Engineer: Which surface of the target does the binder cover?

Analyst: A mostly helical face of a DNA alkylation repair protein, where exposed aromatic side chains lie among charged ones. The effects we discuss, structures and outcomes alike, are computed predictions and may differ from real binding.

Engineer: The target sequence is MNYQDIINKLESLSNPKNIKGMARFGITPKSKILGISIYNLRKIAKEIKKSSSVKTSEDLHAIAKKLWSSNIHEARILASFIEDPTKVTEKQLDQWVKDFDSWDIVDLVSELIAHTPHVIKKINEWANYEEPARNATQSVAGGEFVKRSAFSLIAELAWWDKKMTDKEFIDFFPLIKKAATDERNYVKKSVNWAIRNIGKRNKNLNKKAIKLSREIQKIDSKSARWTAANALRELTSEKIQTRLK

The starting binder, a nanobody, is QVQLVESGGGLVQAGGSLRLSCAASRRTDDIYVMAWFRQAPGKEREFVAKIDFSRDSTTYGDSVKGRFTISRDNAEYLVYLQMDSLKPEDTAVYYCAASKRPYVLGFAEDFDYWGQGTQVTVSS

Modelled complex:
């Protein structure tokens, strides 16, 4: 399948009823939305990877960049499913992160970014992101999703990565504590998500994440109180305590 | 393979409450999302609620938001649907569903495993 074949297939799967359903879940990107399920996008990703027109990982990288440039929501998600994480550049990530306009694409593309060699650097850069002065081409929600991406990456690494040390996760704690006062909903929820996933890795990180949550709980901030209370409820639960090693 | 078993269905008067349960045949640590769907006679299967175990987040269909609550039991690999303020239009077969994929948007095709369903009937 070439680029145009892929776009034609995506458009043939357009479902206006699903677009309405996705909007009810807070999925209202500025990009064109087709209403295609993640199941169908993963199926198309497998077809692309098996296609006779795809011979190398460089072919997948070229297709992924074209799909992203289409300004179609589901094409951008599909780009993340077919992309080779070893081919992803920092410039590409800096361009893509500015296009994040919905929580679903942030979280889906974070799975790709977590496997790139740039992940730690981007976590640090995006967790400290300050909203630039707006212009006519940028979305109002852009900075919220850039900052969400940092904590979604921490949560993804904490969930999937088998090689990172406890110290490497503890090194994220200053970023988490600083961001715990961010009242923007998608940042707040991703900060909470990062804490909980770190605290579910093992007994040592559970103890450290509980301590961090108690520190955050003392901050005079509505988001910090919610984040801490929610994290403590899960991390101190009998289910989590009995499963950890 | 994961098997899902619903229970707690039955007949209830309008304004009443029911609590549905969904038990998984094995531990849910392989499962990222569990959800409830419903299907009334002659209608398509409708999304009701989902719970994402990694994000610890819940989402509701518009027709049930504020009346229904999805939750989980940490000890028994159970997911519940608490249904309050029931209406005759809530009458349906309720299905539990589960996904091994972390990113589902509430479409039925996103879910890998399905229960056989439990009948809920709300009389006027």
């Amino acid at each position: 399948m070439n680029y145009q074949d892929i776009i034609n297939k995506l458009e043939s799967l357009s479902n206006p009823k699903n677009i309405k359903g996705m909007a009810r879940f807070g999925i209202t990107p500025k990009s064109k939305i087709l209403g295609i399920s993640i199941y169908n996008l993963r199926k198309i990703a497998k077809e692309i990877k098996k296609s006779s027109s795809v011979k190398t990982s460089e072919d997948l990288h070229a297709i992924a960049k074209k799909l992203w440039s289409s300004n179609i929501h589901e094409a951008r998600i599909l780009a993340s499913f077919i992309e080779d994480p070893t081919k992803v550049t920092e410039k590409q990530l800096d361009q893509w992160v500015k296009d994040f306009d919905s929580w679903d694409i942030v979280d889906l593309v974070s799975e790709l970014i977590a496997h790139t060699p740039h992940v730690i650097k981007k976590i640090n850069e995006w967790a400290n992101y300050e909203e630039p002065a707006r212009n006519a081409t940028q979305s109002v929600a852009g900075g919220e999703f850039v900052k969400r991406s940092a904590f979604s990456l921490i949560a993804e690494l904490a969930w999937w990565d088998k090689k990172m040390t406890d110290k490497e996760f503890i090194d994220f704690f200053p970023l988490i504590k600083k961001a715990a006062t961010d009242e923007r909903n998608y940042v707040k929820k991703s900060v909470n998500w990062a804490i909980r996933n770190i605290g579910k890795r093992n007994k040592n990180l559970n103890k450290k994440a509980i301590k961090l949550s108690r520190e955050i709980q003392k901050i005079d901030s509505k988001s910090a109180r919610w984040t801490a209370a929610n994290a403590l409820r899960e991390l101190t639960s009998e289910k989590i305590q009995t499963r950890l090693k | 393979q994961v098997q899902l078993v619903e229970s707690g269905g039955g007949l209830v008067q309008a304004g009443g409450s029911l609590r549905l349960s969904c038990a998984a045949s094995r531990r849910t640590d392989d499962i990222y999302v569990m959800a409830w769907f419903r299907q009334a006679p002659g209608k398509e299967r409708e999304f009701v609620a989902k719970i994402d175990f990694s994000r610890d987040s819940t989402t509701y269909g518009d027709s049930v938001k504020g009346r229904f609550t999805i939750s989980r039991d940490n000890a028994e690999y159970l997911v519940y649907l608490q249904m309050d303020s029931l209406k005759p239009e809530d009458t349906a077969v309720y299905y539990c569903a589960a996904s091994k994929r972390p990113y589902v948007l509430g479409f039925a095709e996103d879910f890998d495993y399905w229960g056989q369903g439990t009948q809920v009937t709300v009389s006027s």

Both are numbered sequentially, with no antibody scheme. If you tried isoleucine in place of Tyr103 in the binder's CDR3, what outcome would you anticipate?

Analyst: A predicted improvement, making this candidate the current lead. The tyrosine rests on the target's Leu108, while isoleucine also reaches Ile38, Trp103 and Asp107. A compact aliphatic side chain seems to fit this largely hydrophobic patch better.

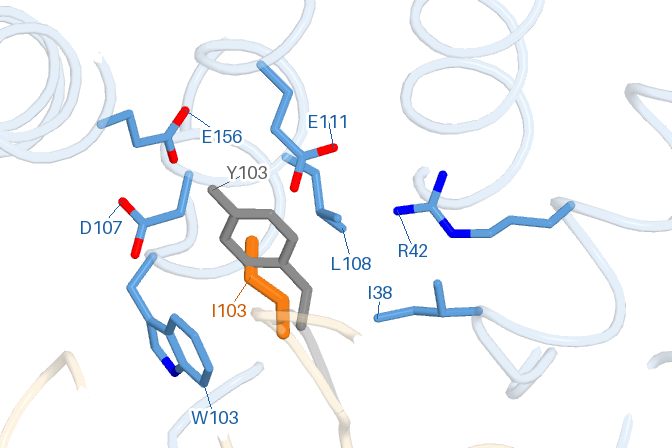
Isoleucine (orange) in place of Tyr103 (gray), with target residues (blue) including Ile38, Trp103, Asp107 and Leu108. These views use one predicted model apiece and draw its polar contacts as dashes; the text counts only contacts that most of the models share.

Engineer: Sort arginine in place of Asp56, in CDR2, into one of three bins: stronger binder, weaker binder or no change.

Analyst: No change is predicted, so the current lead stays. The aspartate only grazes the target's Arg196 and Asn230. Arginine lies against Arg196 and forms a salt bridge with Glu234, but the binder's Leu105 loses the target's Phe25. Gains and losses may cancel.

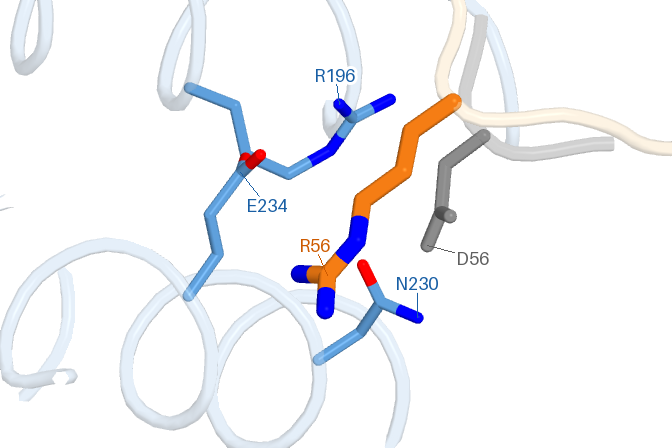
Arginine in place of Asp56, with the target's Arg196, Asn230 and Glu234.

Engineer: Is lysine in place of Arg27, in CDR1, likely to strengthen binding?

Analyst: No, it is predicted to be neutral and is not kept. The arginine sits near another positive charge, the target's Arg243, while lysine makes no lasting contact. That possible repulsion apparently costs little.

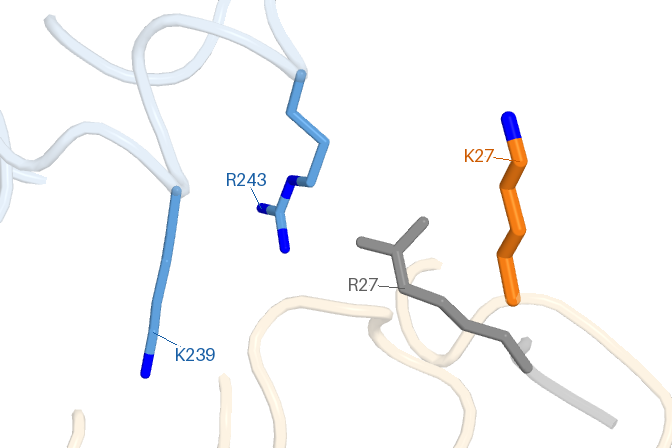
Lysine in place of Arg27, with the target's Lys239 and Arg243.

Engineer: Which direction does binding move with glutamate in place of Arg27 plus methionine in place of Glu109, in CDR3?

Analyst: Downward, in the prediction, so both are dropped. The new glutamate finds no stable partner. Methionine still touches the target's Ser37 and Tyr39 but lacks Glu109's hydrogen bond to Ser37, and the binder's Leu105 leaves Phe25. Neither substitution can be blamed alone.

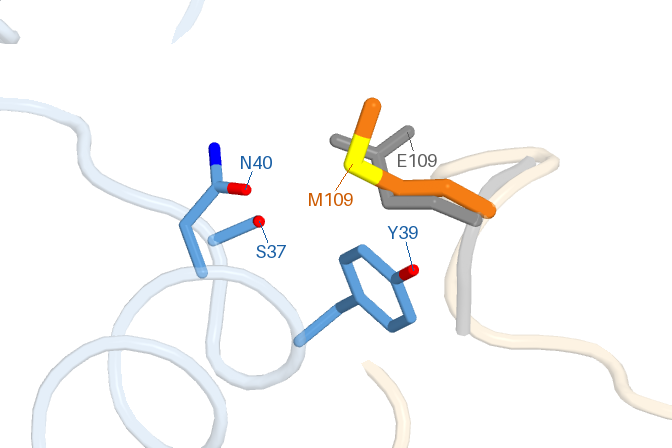
Methionine in place of Glu109, with the target's Ser37, Tyr39 and Asn40.

Engineer: What would you anticipate from asparagine in place of Ser54, in CDR2?

Analyst: Essentially no change in predicted binding, and serine stays. Its backbone hydrogen bond with the target's Arg196 gives way to asparagine leaning on Trp193, which looks like an even trade.

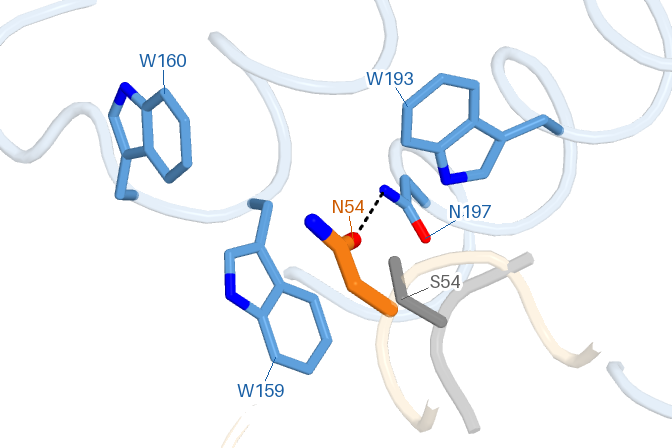
Asparagine in place of Ser54, with the target's Trp159, Trp160, Trp193 and Asn197.

Engineer: Stronger, weaker or unchanged with serine in place of Lys50, in CDR2?

Analyst: A much stronger binder is predicted, and it becomes the current lead. Lysine has no consistent target contact and serine merely brushes the target's Phe25, so contacts don't explain the gain. Perhaps it helps to remove a long, charged side chain from near an aromatic surface.

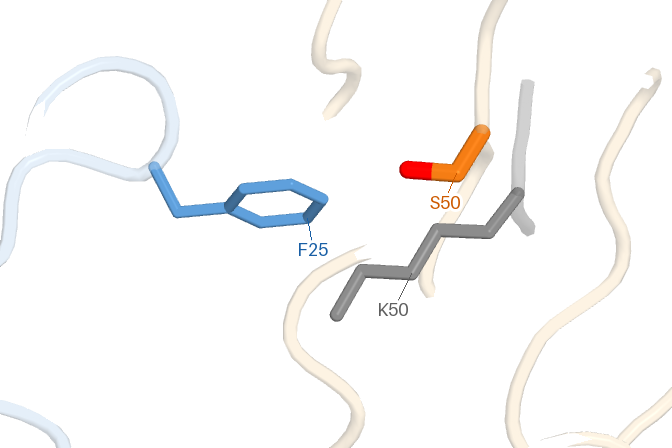
Serine in place of Lys50, with the target's Phe25.

Engineer: Is serine in place of both Gly106 and Glu109, in CDR3, likely to strengthen binding?

Analyst: No, it is predicted to weaken it greatly, and neither is kept. Where glycine just grazes the target's Phe25, Ser106 presses against it and hydrogen-bonds to Arg24. Ser109 keeps Tyr39 but loses Ser37, and the binder's Ile103 and Leu105 both come away from the target's Ile38. The loop may sit less well despite its new hydrogen bond.

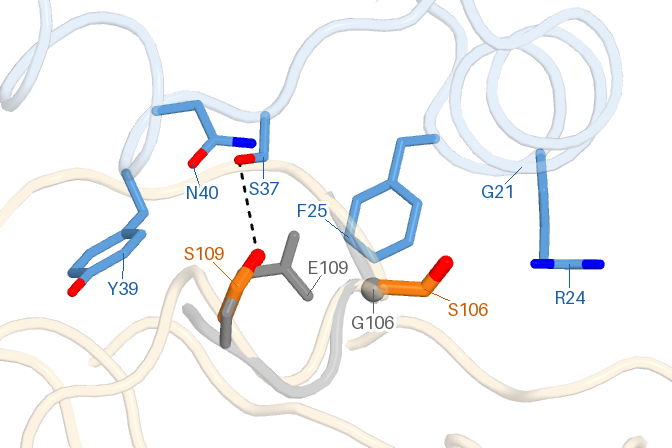
Serines in place of Gly106 and Glu109, with target residues including Arg24, Phe25, Ser37 and Tyr39.

Engineer: Which way does binding move with serine in place of Arg55, in CDR2?

Analyst: Sharply downward, by prediction, so arginine stays. It lies against the target's Trp103 and Trp193 and forms a salt bridge with Asp107, despite the like charge of Arg148 nearby. Serine loses all that and only skims Trp226 and Asn230. A new salt bridge from the binder's Asp56 to the target's Arg233 apparently cannot compensate.

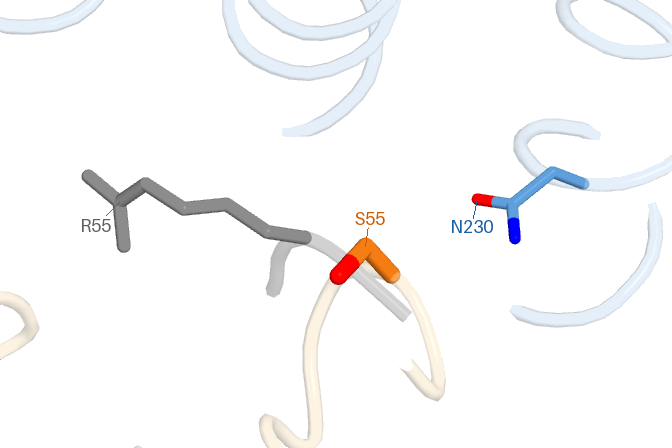
Serine in place of Arg55, with the target's Asn230 and the old binder laid onto the new pose.

Engineer: What outcome would you expect from methionine in place of Ile103 together with serine in place of Glu109?

Analyst: Essentially no predicted change, so the current lead stands. Methionine covers much the same patch, exchanging the target's Asp107 for Asp104. Ser109 loses hold of the target, and the binder's Asp110 loses its hydrogen bond to Tyr39, though the binder's Arg101 now meets that tyrosine. Since Ser109 is tolerated here, Ser106 looks the likelier problem in the double-serine candidate, unless methionine masks a loss.

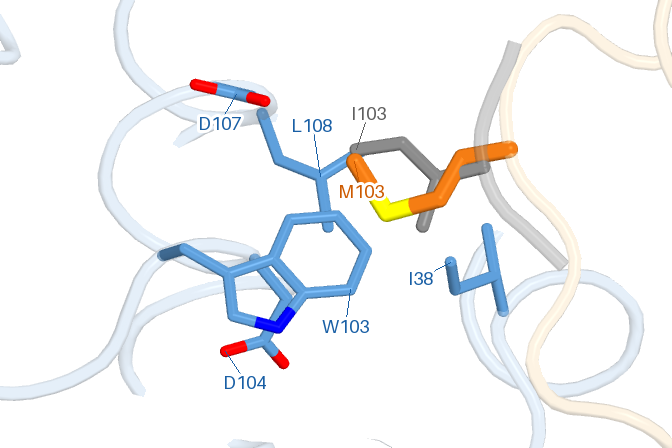
Methionine in place of Ile103, with the target's Ile38, Trp103, Asp104, Asp107 and Leu108.

Engineer: Which bin takes histidine in place of Phe53, in CDR2?

Analyst: No change, as modelled, and it is set aside. Phenylalanine has a backbone hydrogen bond with the target's Arg196, whereas histidine bonds to Glu234. One polar link seems about as useful as the other.

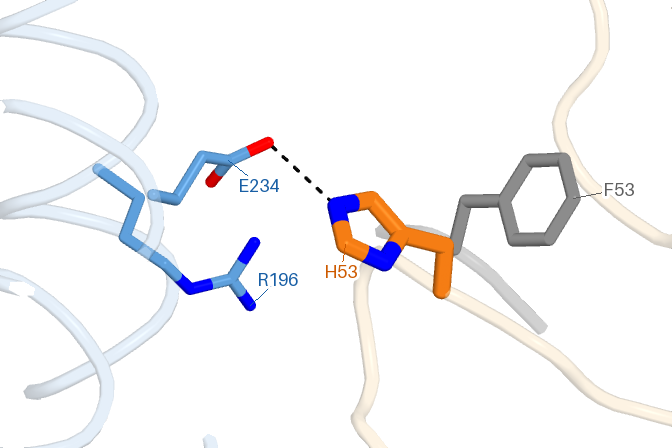
Histidine in place of Phe53, with the target's Arg196 and Glu234.

Engineer: Is lysine in place of Arg55 likely to strengthen binding?

Analyst: No, the prediction is far weaker binding, so it is dropped. Lysine keeps the target's Trp103 and the salt bridge with Asp107 but loses Trp193, and the binder's Ile103 loses Ile38. Charge alone appears insufficient. Arginine's flat guanidinium group can lie against aromatic rings in a way lysine's tip cannot.

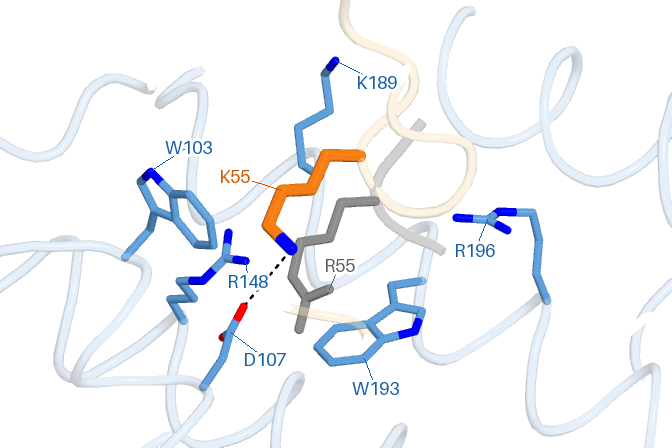
Lysine in place of Arg55, with target residues including Trp103, Asp107, Arg148 and Trp193.

Engineer: Which direction does binding take with leucine in place of Asp56?

Analyst: Upward, in the prediction, giving a new current lead. Aspartate here hydrogen-bonds to the target's Asn230. Leucine instead nestles against Arg196, Trp226 and Asn230, and gains a backbone hydrogen bond with Lys189. Given arginine's neutral result, this spot seems to favor nonpolar packing over either charge.

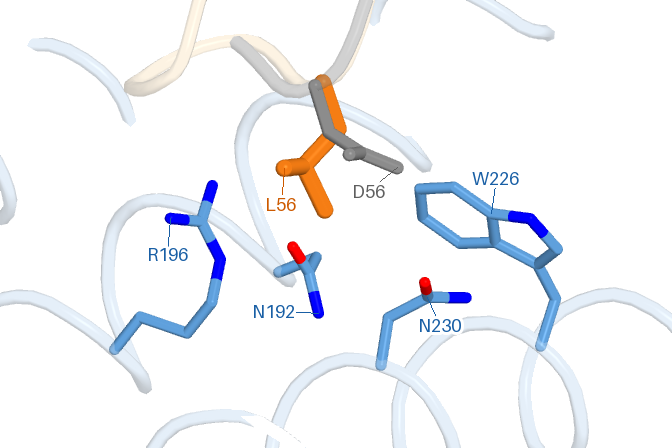
Leucine in place of Asp56, with the target's Asn192, Arg196, Trp226 and Asn230.

Engineer: If you tried methionine in place of Phe107, in CDR3, what would you anticipate?

Analyst: About the same predicted binding, so phenylalanine stays. Both touch the target's Asn18, Met22 and Ser37. Methionine adds Ile36, while the binder's Leu105 loses the target's Trp103. Hydrophobic bulk may matter more here than an aromatic ring.

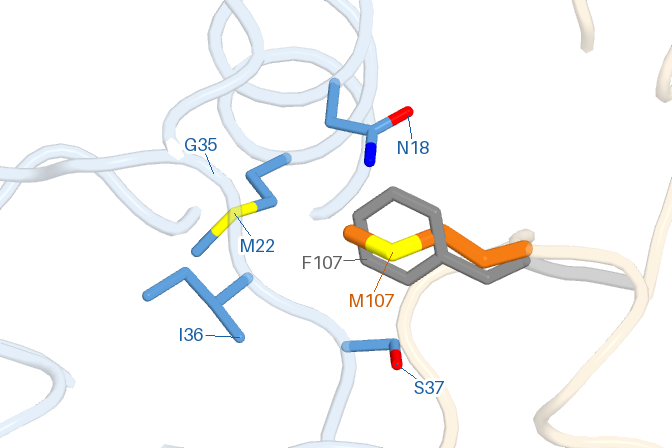
Methionine in place of Phe107, with target residues including Asn18, Met22, Ile36 and Ser37.

Engineer: How would you sort aspartate in place of Phe53 combined with asparagine in place of Arg55?

Analyst: As a weaker binder in the prediction, and neither is kept. Asp53 adds a salt bridge with the target's Arg196. Asn55 keeps Trp103 and hydrogen-bonds to Arg148 and Lys189, but loses Asp107 and Trp193. The binder shifts, and its Ser54 and Leu56 lose their backbone hydrogen bonds. Losing arginine plausibly hurts, though the pairing leaves that uncertain.

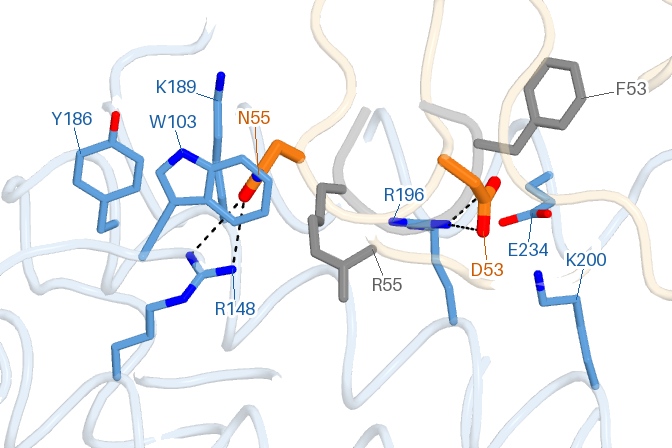
Aspartate in place of Phe53 and asparagine in place of Arg55, with target residues including Trp103, Arg148, Lys189 and Arg196.

Engineer: Is tyrosine in place of Arg55 likely to strengthen binding?

Analyst: No, it is predicted to weaken it, so arginine remains. Tyrosine contacts the target's Trp193 and hydrogen-bonds to Asp107 and Arg148, but gives up the salt bridge and Trp103. The binder's Leu56, Ile103 and Leu105 also lose contacts. The site seems to want a flat group and positive charge together.

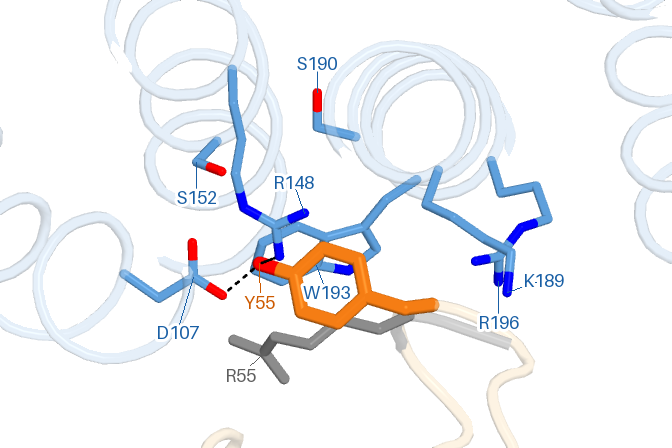
Tyrosine in place of Arg55, with target residues including Asp107, Arg148, Lys189 and Trp193.

Engineer: Where does binding go with phenylalanine in place of Tyr32, in CDR1, plus leucine in place of Ile103?

Analyst: Upward, as predicted, and both enter the current lead. Phe32 gives up tyrosine's hydrogen bond to the target's Trp159 but rests on both Trp159 and Trp160. Leu103 keeps the target's Trp103 and Leu108, trading Ile38 and Asp107 for Asp104. Elsewhere, the binder's Asp62 gains a salt bridge with Lys20, and its Leu105 meets Phe25. Better hydrophobic fit is plausible, but the credit cannot be divided.

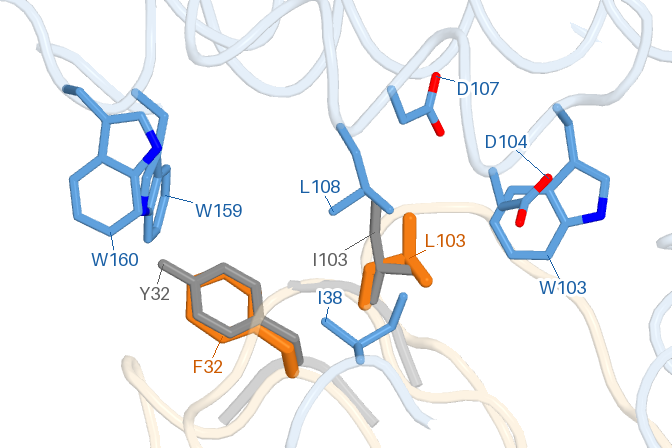
Phenylalanine in place of Tyr32 and leucine in place of Ile103, with target residues including Trp103, Leu108, Trp159 and Trp160.

Engineer: What would you anticipate from threonine in place of Asp110, in CDR3?

Analyst: A predicted decline, so aspartate stays. It hydrogen-bonds to the backbone of the target's Tyr39, whereas threonine only leans on that residue. The binder's Glu109 also loses Ser37 and Tyr39, suggesting that Asp110 holds this stretch of loop in position.

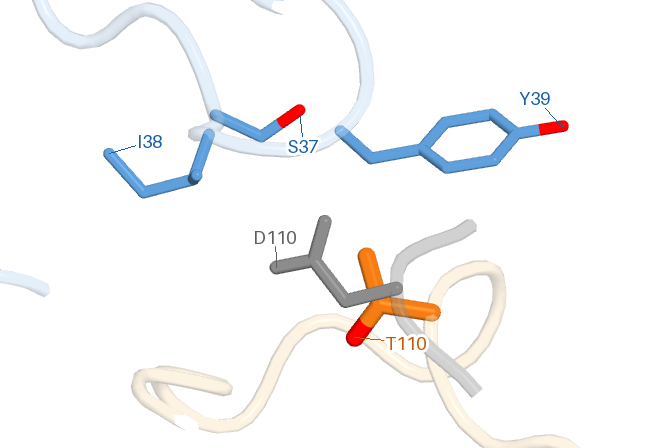
Threonine in place of Asp110, with the target's Ser37, Ile38 and Tyr39.

Engineer: Which design is best overall?

Analyst: The one carrying Phe32, Ser50, Leu56 and Leu103. It is predicted to bind far better than the start, with a confidently modelled interface. Its sequence is QVQLVESGGGLVQAGGSLRLSCAASRRTDDIFVMAWFRQAPGKEREFVASIDFSRLSTTYGDSVKGRFTISRDNAEYLVYLQMDSLKPEDTAVYYCAASKRPLVLGFAEDFDYWGQGTQVTVSS

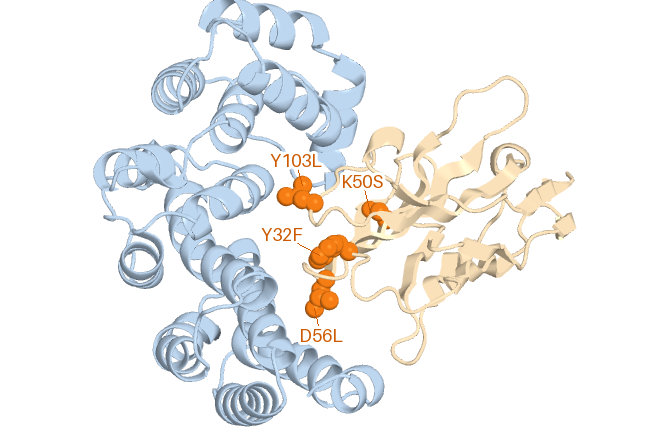
The final complex, with the target pale blue, the binder pale orange and side chains that differ from the start as orange spheres.

Engineer: So what does this target want from a binder?

Analyst: The predictions favor arginine at binder position 55, against the target's Trp103 and Trp193 and paired with Asp107. Around it they favor nonpolar side chains: leucine at 56 against Trp226, an aliphatic residue at 103 against Leu108, and phenylalanine or methionine at 107 against Met22. The best design also sets Phe32 against the target's Trp159 and Trp160, and Leu105 against Met22 and Phe25.

Small serine is favored at binder position 50, and aspartate at 110 for its bond to the target's Tyr39 backbone. The binder's Asp29 and Asp62 supply further salt bridges, though neither is varied here.

The predictions argue against replacing Arg55, even with lysine, against keeping Lys50 and, less certainly, against adding a side chain at Gly106. They also caution against counting on a new hydrogen bond or salt bridge when existing packing is lost along the way.